Editing a minibinder against the CheD deamidase

The starting design is a 90-residue helical minibinder that sits against a set of strands and nearby loops on the probable chemoreceptor glutamine deamidase CheD from Paremcibacter congregatus. All structures and binding outcomes here are predictions from modelled interfaces, not measurements.

Target: MRGLVSERTHNVMEKRPGLKDRRRRIEAVEAKVGSTYFNQHFNATVHQVNQGGYCVLVQSEDMIMTTLGSCISVCVYDPLIRVGGMNHFLLPENKGAETKNDFSMRYGNNAMEYLINDILRCGGQRERLVLKAFGAGNVLKIKADIGAKNIEFLHQYVKAENLYLETCDLGGNYPRRVAFCPSTGKVFVRILRRTSDLNIVAQETKFRNRIEQETLGGEVELF

Starting design: MTEEQRRLLEMMERVIADLRAQVRRYEGEGNKELERILDRAEEAVRAGPEGLFEAGLLVQELFDKVEMVDAEINRQFEEAYELFKRLYLD

A model of the two together, with the target as the first chain:
């Protein structure tokens, strides 16, 4: 289990094979956890976060990576105790009779609160948290409000929760790959300008449709 | 030169210096191609405002060649590019 939480670097040497097998069978529902691999450029283990997921690391030089089209990734860390994480989410539209942004805001609040609460549970302190945000590109080329809605949510959430958004790189017309090291607070980006943009657009369209259909069915897919 | 041109040159100098530090940190001594691009970008900025367009292209080329760029460097370059657009392309 690489993409959700990494702690106790002293204990990682003792793997339990039965836990891995059980996790694989269960994780069809939890497919928000991405792969883990060694990245030679950073000389570090990387945990990938997929749409709708997040990952928290505790005192680790590992990195968290995600690829963003119109979705947002928020990197959050406590620089004093070196705990932090990254999420990857998109606000679904409020379909049906709801005009108060009830579902969209609730989905966004949950994406942020799951990430932040896990950081706090690992010893982070809310008043020390530093936030950095990335993504919200206009890559779907359809109505072009999806990224703007994500940006607006983030600023409202940060203000309402008295959080410190140190930097952001939001908007634009291109996908981004983002890598975050919670122990140092450093973030790296790569602009994706190639034909792989088509795959990202298709993936995000499917993700958005899935979470919006689950809302019509009554249950919100949460982290 | 104007004050805005001077500011833009200073922003580009900072971007190039920070990129060089990143290249040395993560790409190692053996990456002479990246160092050569940085040298050319630095020379272009030293030429003054006339060199800004070339420096920008060289920085973008370097962004394409490295695995990933420090997000703060990327942000600084985007700010410089927006100022460049206002000064020279509008």

The binder's loop between helices 3 and 4 runs along the target's Val187–Arg190 strand, making backbone hydrogen bonds. Helix 1 meets the target's His41 and Phe42, and helix 4 passes its Asp169. Each variant is built on the best design so far, called the template, and compared with it. Edited residues always belong to the binder.

1. Asp64Met/Val69Leu/Ala71Ile. Asp64 has a backbone hydrogen bond with target Arg190. Val69 and Ala71 pair backbones with target Val189 and Val187, and Ala71 also nestles against those valines and Phe134. Predicted binding is much weaker, and the model finds no reliable placement. Larger side chains may crowd the paired backbones, though no single edit can be blamed.

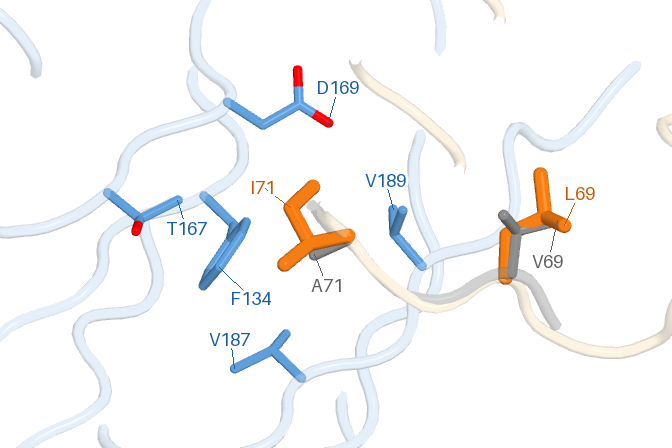
Ala71Ile and Val69Leu near target Phe134, Val187 and Val189, with old side chains gray, new ones orange and target residues blue. Dashes in these pictures mark polar contacts in a single prediction; the discussion ignores those that don't recur across predictions.

2. Gln22His/Tyr26Leu. Gln22 grazes target Phe188, while Tyr26 rests against His41, Phe42 and Phe188. The variant is predicted to bind far more weakly, with no dependable pose. Leucine probably cannot cover this aromatic patch as tyrosine does, but His22 may contribute too.

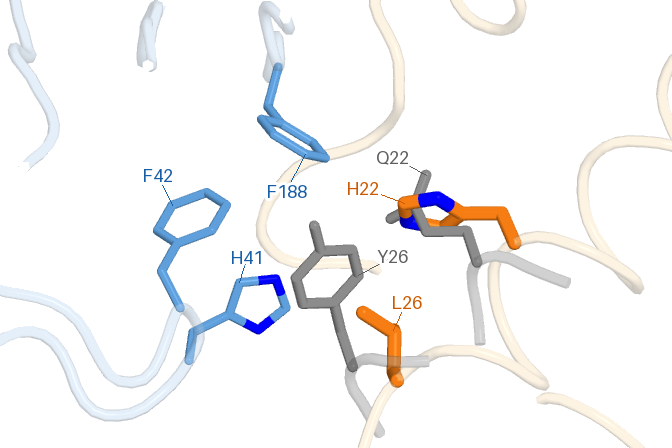
Tyr26Leu and Gln22His beside target His41, Phe42 and Phe188.

3. Gln22Arg/Asp70Val. Both old residues meet target Phe188, Gln22 only lightly, and Asp70 forms a salt bridge with Lys186. Predicted binding weakens sharply and the placement becomes uncertain. Valine cannot make the salt bridge and arginine adds positive charge nearby, so electrostatics is a plausible cause.

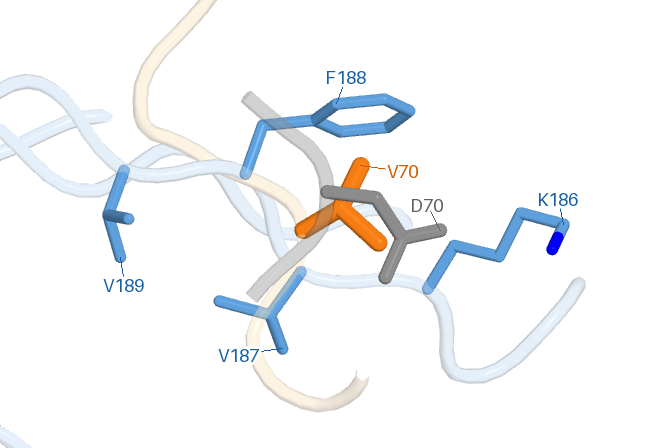
Asp70Val near target Lys186 and Phe188, with the variant laid onto the template's pose.

4. Gln22Trp/Phe63Thr. Gln22 brushes target Phe188, and Phe63 lies at the fringe of Arg190. The result is much weaker predicted binding, without a trustworthy pose. Such light contacts explain little. Tryptophan may not fit, or losing phenylalanine may loosen the binder's own helices.

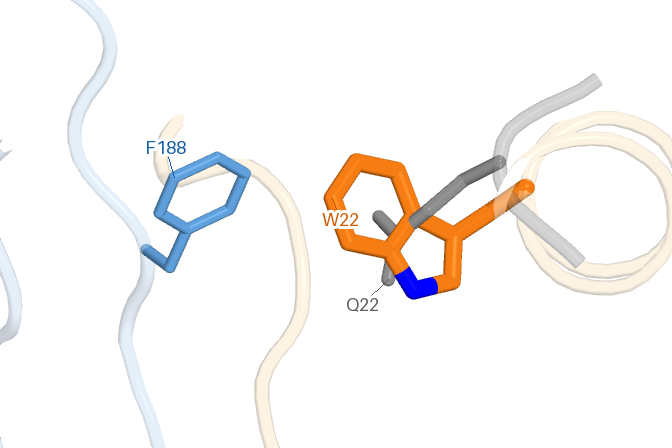
Gln22Trp next to target Phe188.

5. Glu27Ser/Arg75Lys. Glu27 leans on target His41 and hydrogen-bonds to it, and Arg75 skims Thr167. Predicted binding is essentially unchanged, so the template stays. Ser27 only just reaches His41, Lys75 grazes Thr167 and Cys168, and the binder's Tyr26 loses contact with target Phe42. The hydrogen bond to His41 appears dispensable, at least in this pairing.

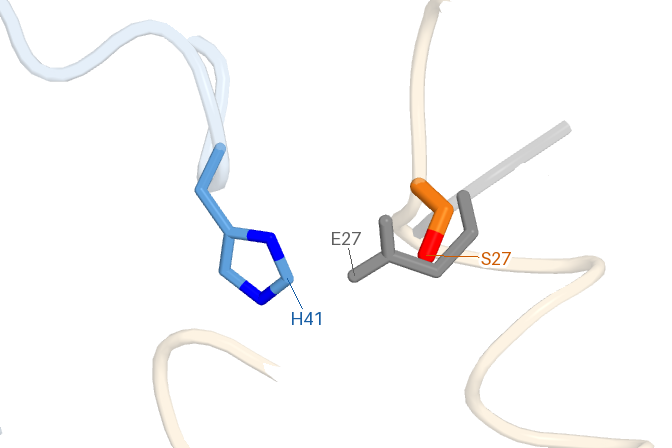
Glu27Ser beside target His41.

6. Glu27Tyr/Met68Ile. Glu27 bonds to target His41, and Met68 lies among Phe42, Arg177, Val178, Ala179 and the Phe188–Arg190 stretch. Binding is predicted to be far weaker, and no pose is convincing. Isoleucine, shorter and branched near the backbone, probably fills this pocket less well than flexible methionine. The bulk of Tyr27 could also interfere.

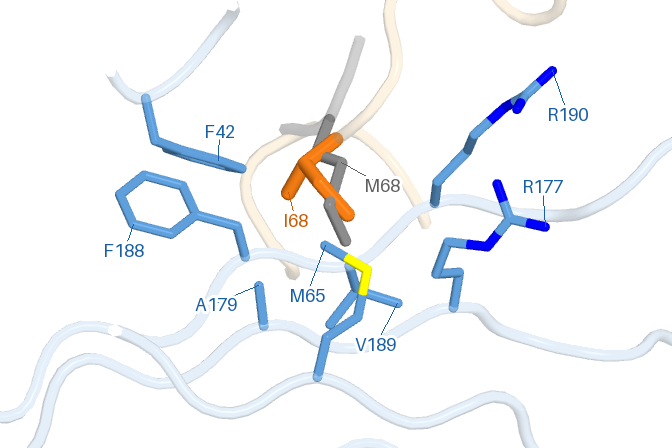
Met68Ile among target Phe42, Arg177, Ala179, Phe188, Val189 and Arg190.

7. Arg75Gln/Glu78Lys. Arg75 lightly touches target Thr167. Glu78 hydrogen-bonds to target Tyr174 but sits near the similarly negative Asp169. Predicted binding is stronger, and this variant becomes the template. Lys78 forms a salt bridge with Asp169, while Gln75 grazes Cys168. Turning repulsion into attraction is the likeliest explanation, although the edits are not separated. The gain comes despite losing Asp64's backbone bond to target Arg190 and Asn74's contact with target Val189.

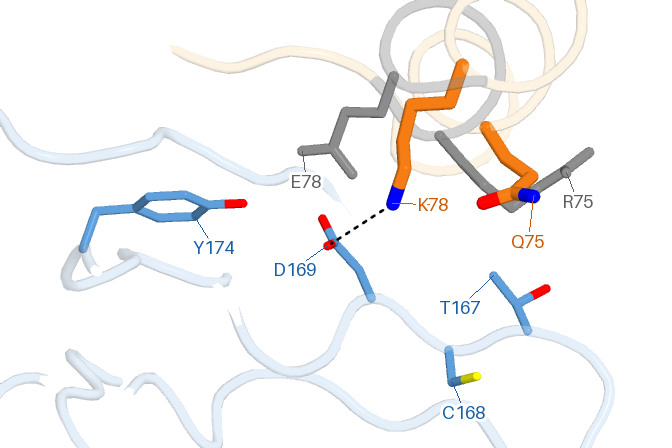
Glu78Lys and Arg75Gln near target Thr167, Cys168, Asp169 and Tyr174.

8. Gln22Arg/Ala71Lys/Glu72Asp. In this template Gln22 rests on target Phe188, Ala71 sits against Phe134 and Val187, and Glu72 makes a salt bridge with Lys132. Predicted binding falls steeply, leaving no reliable pose. A long, charged lysine seems ill suited to alanine's tight nonpolar site, though the other edits may add to the loss.

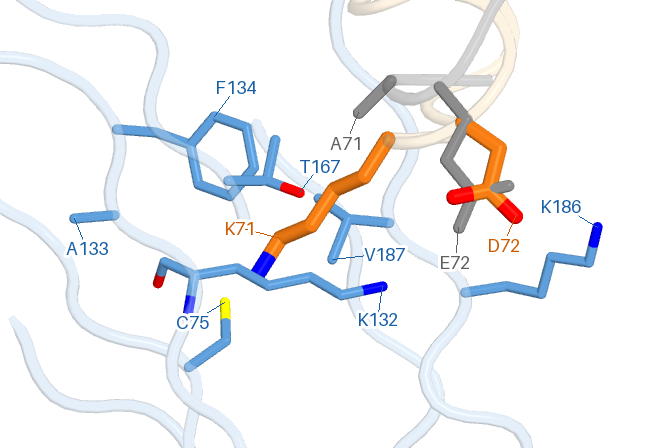
Ala71Lys and Glu72Asp near target Lys132, Phe134 and Val187, with the variant laid onto the template's pose.

9. Leu34Lys/Val66Leu. Leu34, in helix 2, has no lasting contact with the target, and Val66 brushes its Arg190. This pair gives weaker predicted binding. The binder shifts, with Leu66 making a backbone hydrogen bond to Arg190 and Lys34 still clear of the target. The contacts do not explain the loss, which may stem from altered packing within the binder.

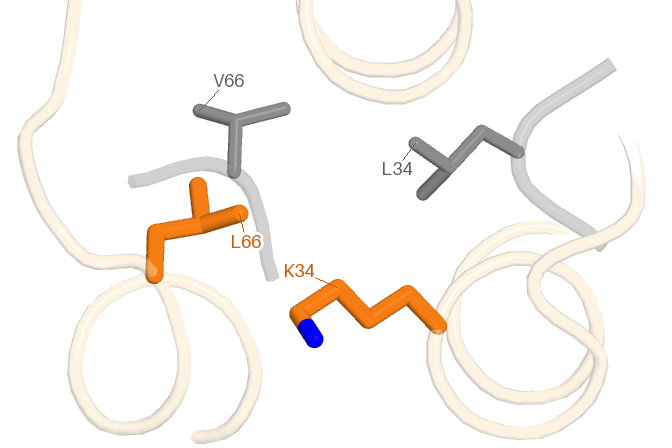
Val66Leu and Leu34Lys, with no target residue close enough to draw.

10. Glu27Gln/Asp64Leu. Glu27 touches and hydrogen-bonds to target His41, and Asp64 is in slight contact with Arg190. Much weaker binding is predicted. Gln27 loses the bond and only skims His41, while Leu64 remains marginal to Arg190. Serine at 27 lost the same bond without cost in variant 5, so suspicion falls more on Leu64, a nonpolar residue near target arginines.

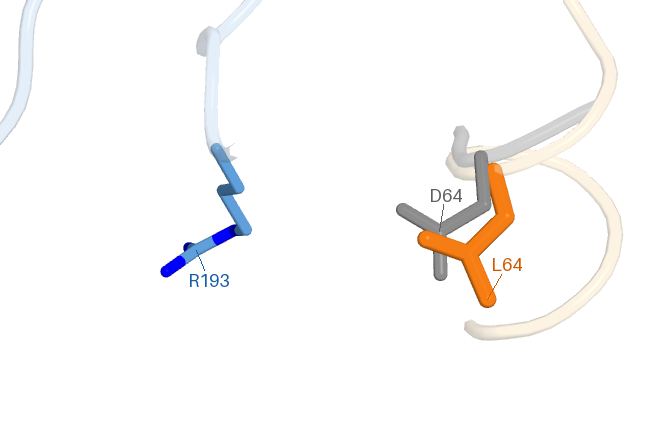
Asp64Leu near target Arg193.

11. Val69Ile/Ala71Lys/Glu72Ile. Val69 and Ala71 pair backbones with target Val189 and Val187, Ala71 also touches Phe134, and Glu72 is salt-bridged to Lys132. Predicted binding is far weaker, and the model cannot settle on a placement. As in variants 1 and 8, position 71 has grown, which suggests limited room there. Ile69 and the loss of Glu72's charge remain possible causes.

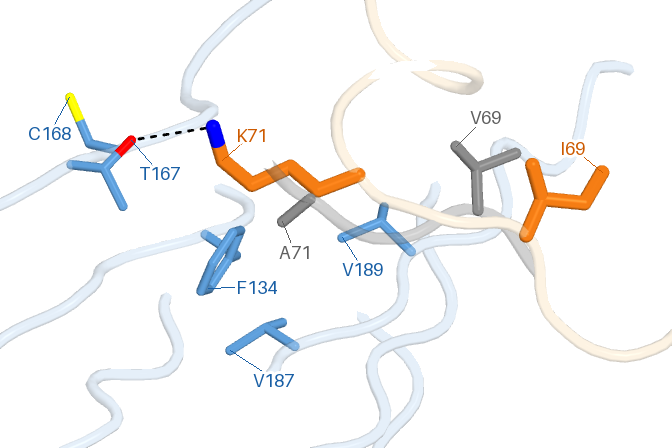
Ala71Lys and Val69Ile near target Phe134, Val187 and Val189.

12. Gln22His/Gly56Ile. Gln22 lies against target Phe188, while Gly56 in helix 3 makes no steady target contact. The variant shows much weaker predicted binding. His22 still meets Phe188 and Ile56 stays off the target, but the pose moves. The binder's Gln5, Leu52 and Phe53 now reach target Glu214, Phe207 and Gln203, respectively. Bulk at 56 may distort the bundle, although every replacement of Gln22 has also accompanied a large loss.

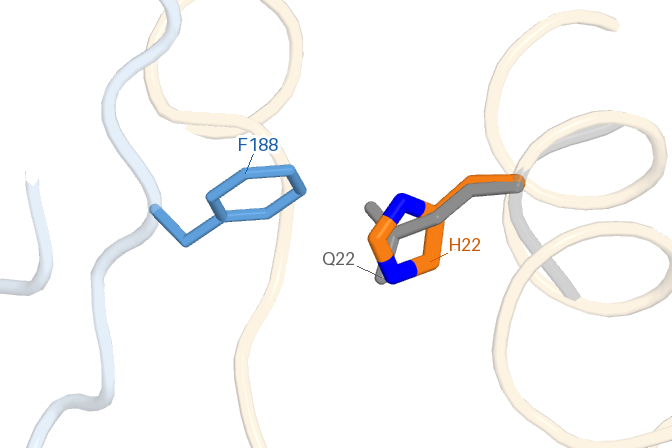
Gln22His beside target Phe188, with the template laid onto the variant's pose.

13. Ala41Met/Phe84Tyr/Leu89Gly. These residues, in helix 2, helix 4 and the tail, have no lasting contact with the target. Predicted binding comes out stronger, and all three edits are carried forward. The new residues also stay away from the target, so contacts offer no explanation. An indirect effect on the binder's fold is possible.

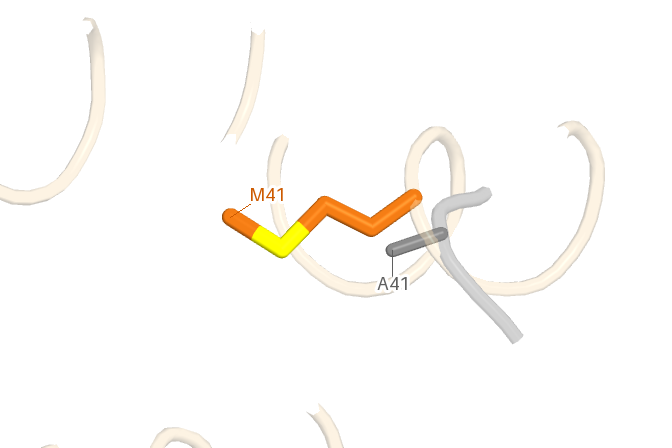
Ala41Met, with no target residue close enough to draw.

14. Phe63Trp/Glu67Thr. Phe63 grazes target Arg190, while Glu67 rests on His41 and has a backbone hydrogen bond with Arg190. Predicted binding weakens. Trp63 remains peripheral, and Thr67 keeps the His41 contact but loses the bond. Threonine may bend the loop differently or lack a helpful negative charge, and tryptophan's share is unknown.

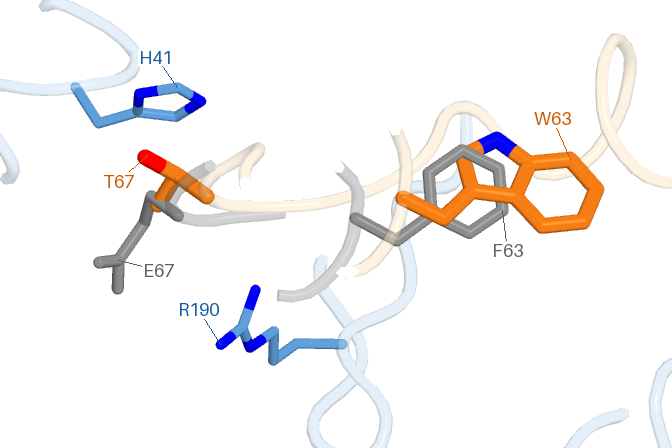
Glu67Thr and Phe63Trp near target His41 and Arg190.

15. Gln60Glu/Asn74Ile. Gln60 has no steady target contact, and Asn74 hydrogen-bonds to target Asp169. The prediction is for stronger binding, and the variant becomes the template. Ile74 gives up the hydrogen bond and settles against target Val189, while Glu60 stays out of contact. With the binder's Lys78 already serving Asp169, a nonpolar contact may be worth more here, though Glu60 could also help.

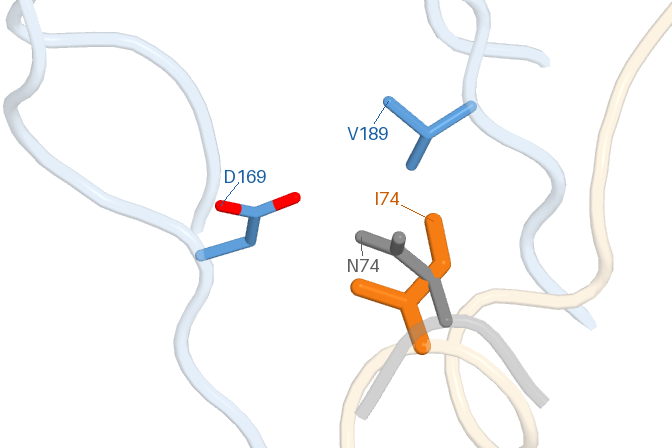
Asn74Ile near target Asp169 and Val189.

16. Asp64Glu/Glu67Arg. Asp64 now brushes target Arg193, while Glu67 touches His41 and has its backbone bond to Arg190. Predicted binding is weaker. Glu64 makes no steady contact and Arg67 keeps both interactions. The binder's Glu72 also leaves the like-charged target Glu166, which should not hurt. Both replacements of Glu67 remove a negative charge near Arg190, a possible shared cause, though neither is tested alone.

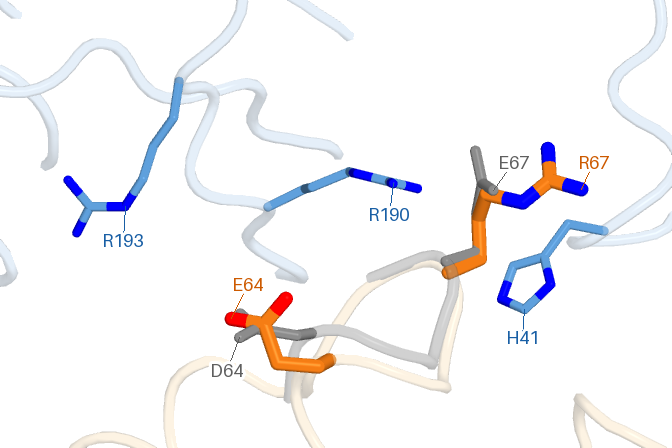
Glu67Arg and Asp64Glu near target His41, Arg190 and Arg193.

The best design overall is variant 15, carrying Ala41Met/Gln60Glu/Asn74Ile/Arg75Gln/Glu78Lys/Phe84Tyr/Leu89Gly. Its predicted binding is much stronger than the starting design's, and its interface is modelled with confidence.

Final design: MTEEQRRLLEMMERVIADLRAQVRRYEGEGNKELERILDRMEEAVRAGPEGLFEAGLLVEELFDKVEMVDAEIIQQFKEAYELYKRLYGD

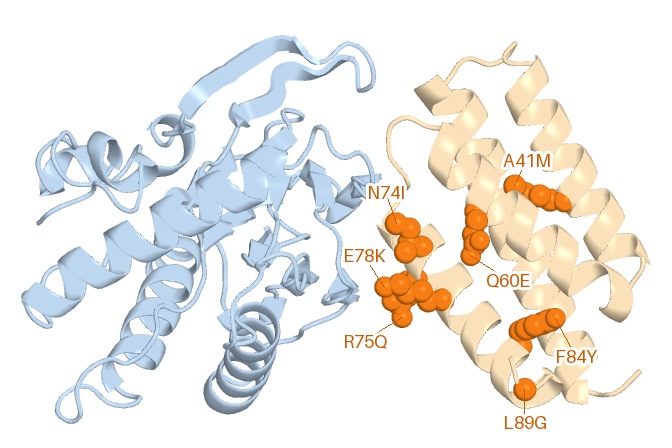
The final complex, with the target pale blue, the binder pale orange and side chains that differ from the start as orange spheres.

The predictions favor a binder whose residues 66–71 hydrogen-bond through their backbone along the target's Val187–Arg190 strand. Around that pairing they favor a flexible nonpolar Met68 in the pocket by target Phe42, Ala179 and Phe188, a compact Val69, and a small Ala71 against target Phe134 and Val187. An aromatic Tyr26 covers the target's His41, Phe42 and Phe188, and a nonpolar Ile74 suits its Val189. Charges are best matched, with Asp70 facing target Lys186, Lys78 facing target Asp169, and acidic Asp64 and Glu67 kept near the target's arginines.

The predictions disfavor bulk at binder positions 69 and 71, branching at 68, negative charge at 78, and histidine, arginine or tryptophan in place of Gln22. Every variant combines edits, so these preferences are inferences, and residues away from the target can also move predicted binding in either direction.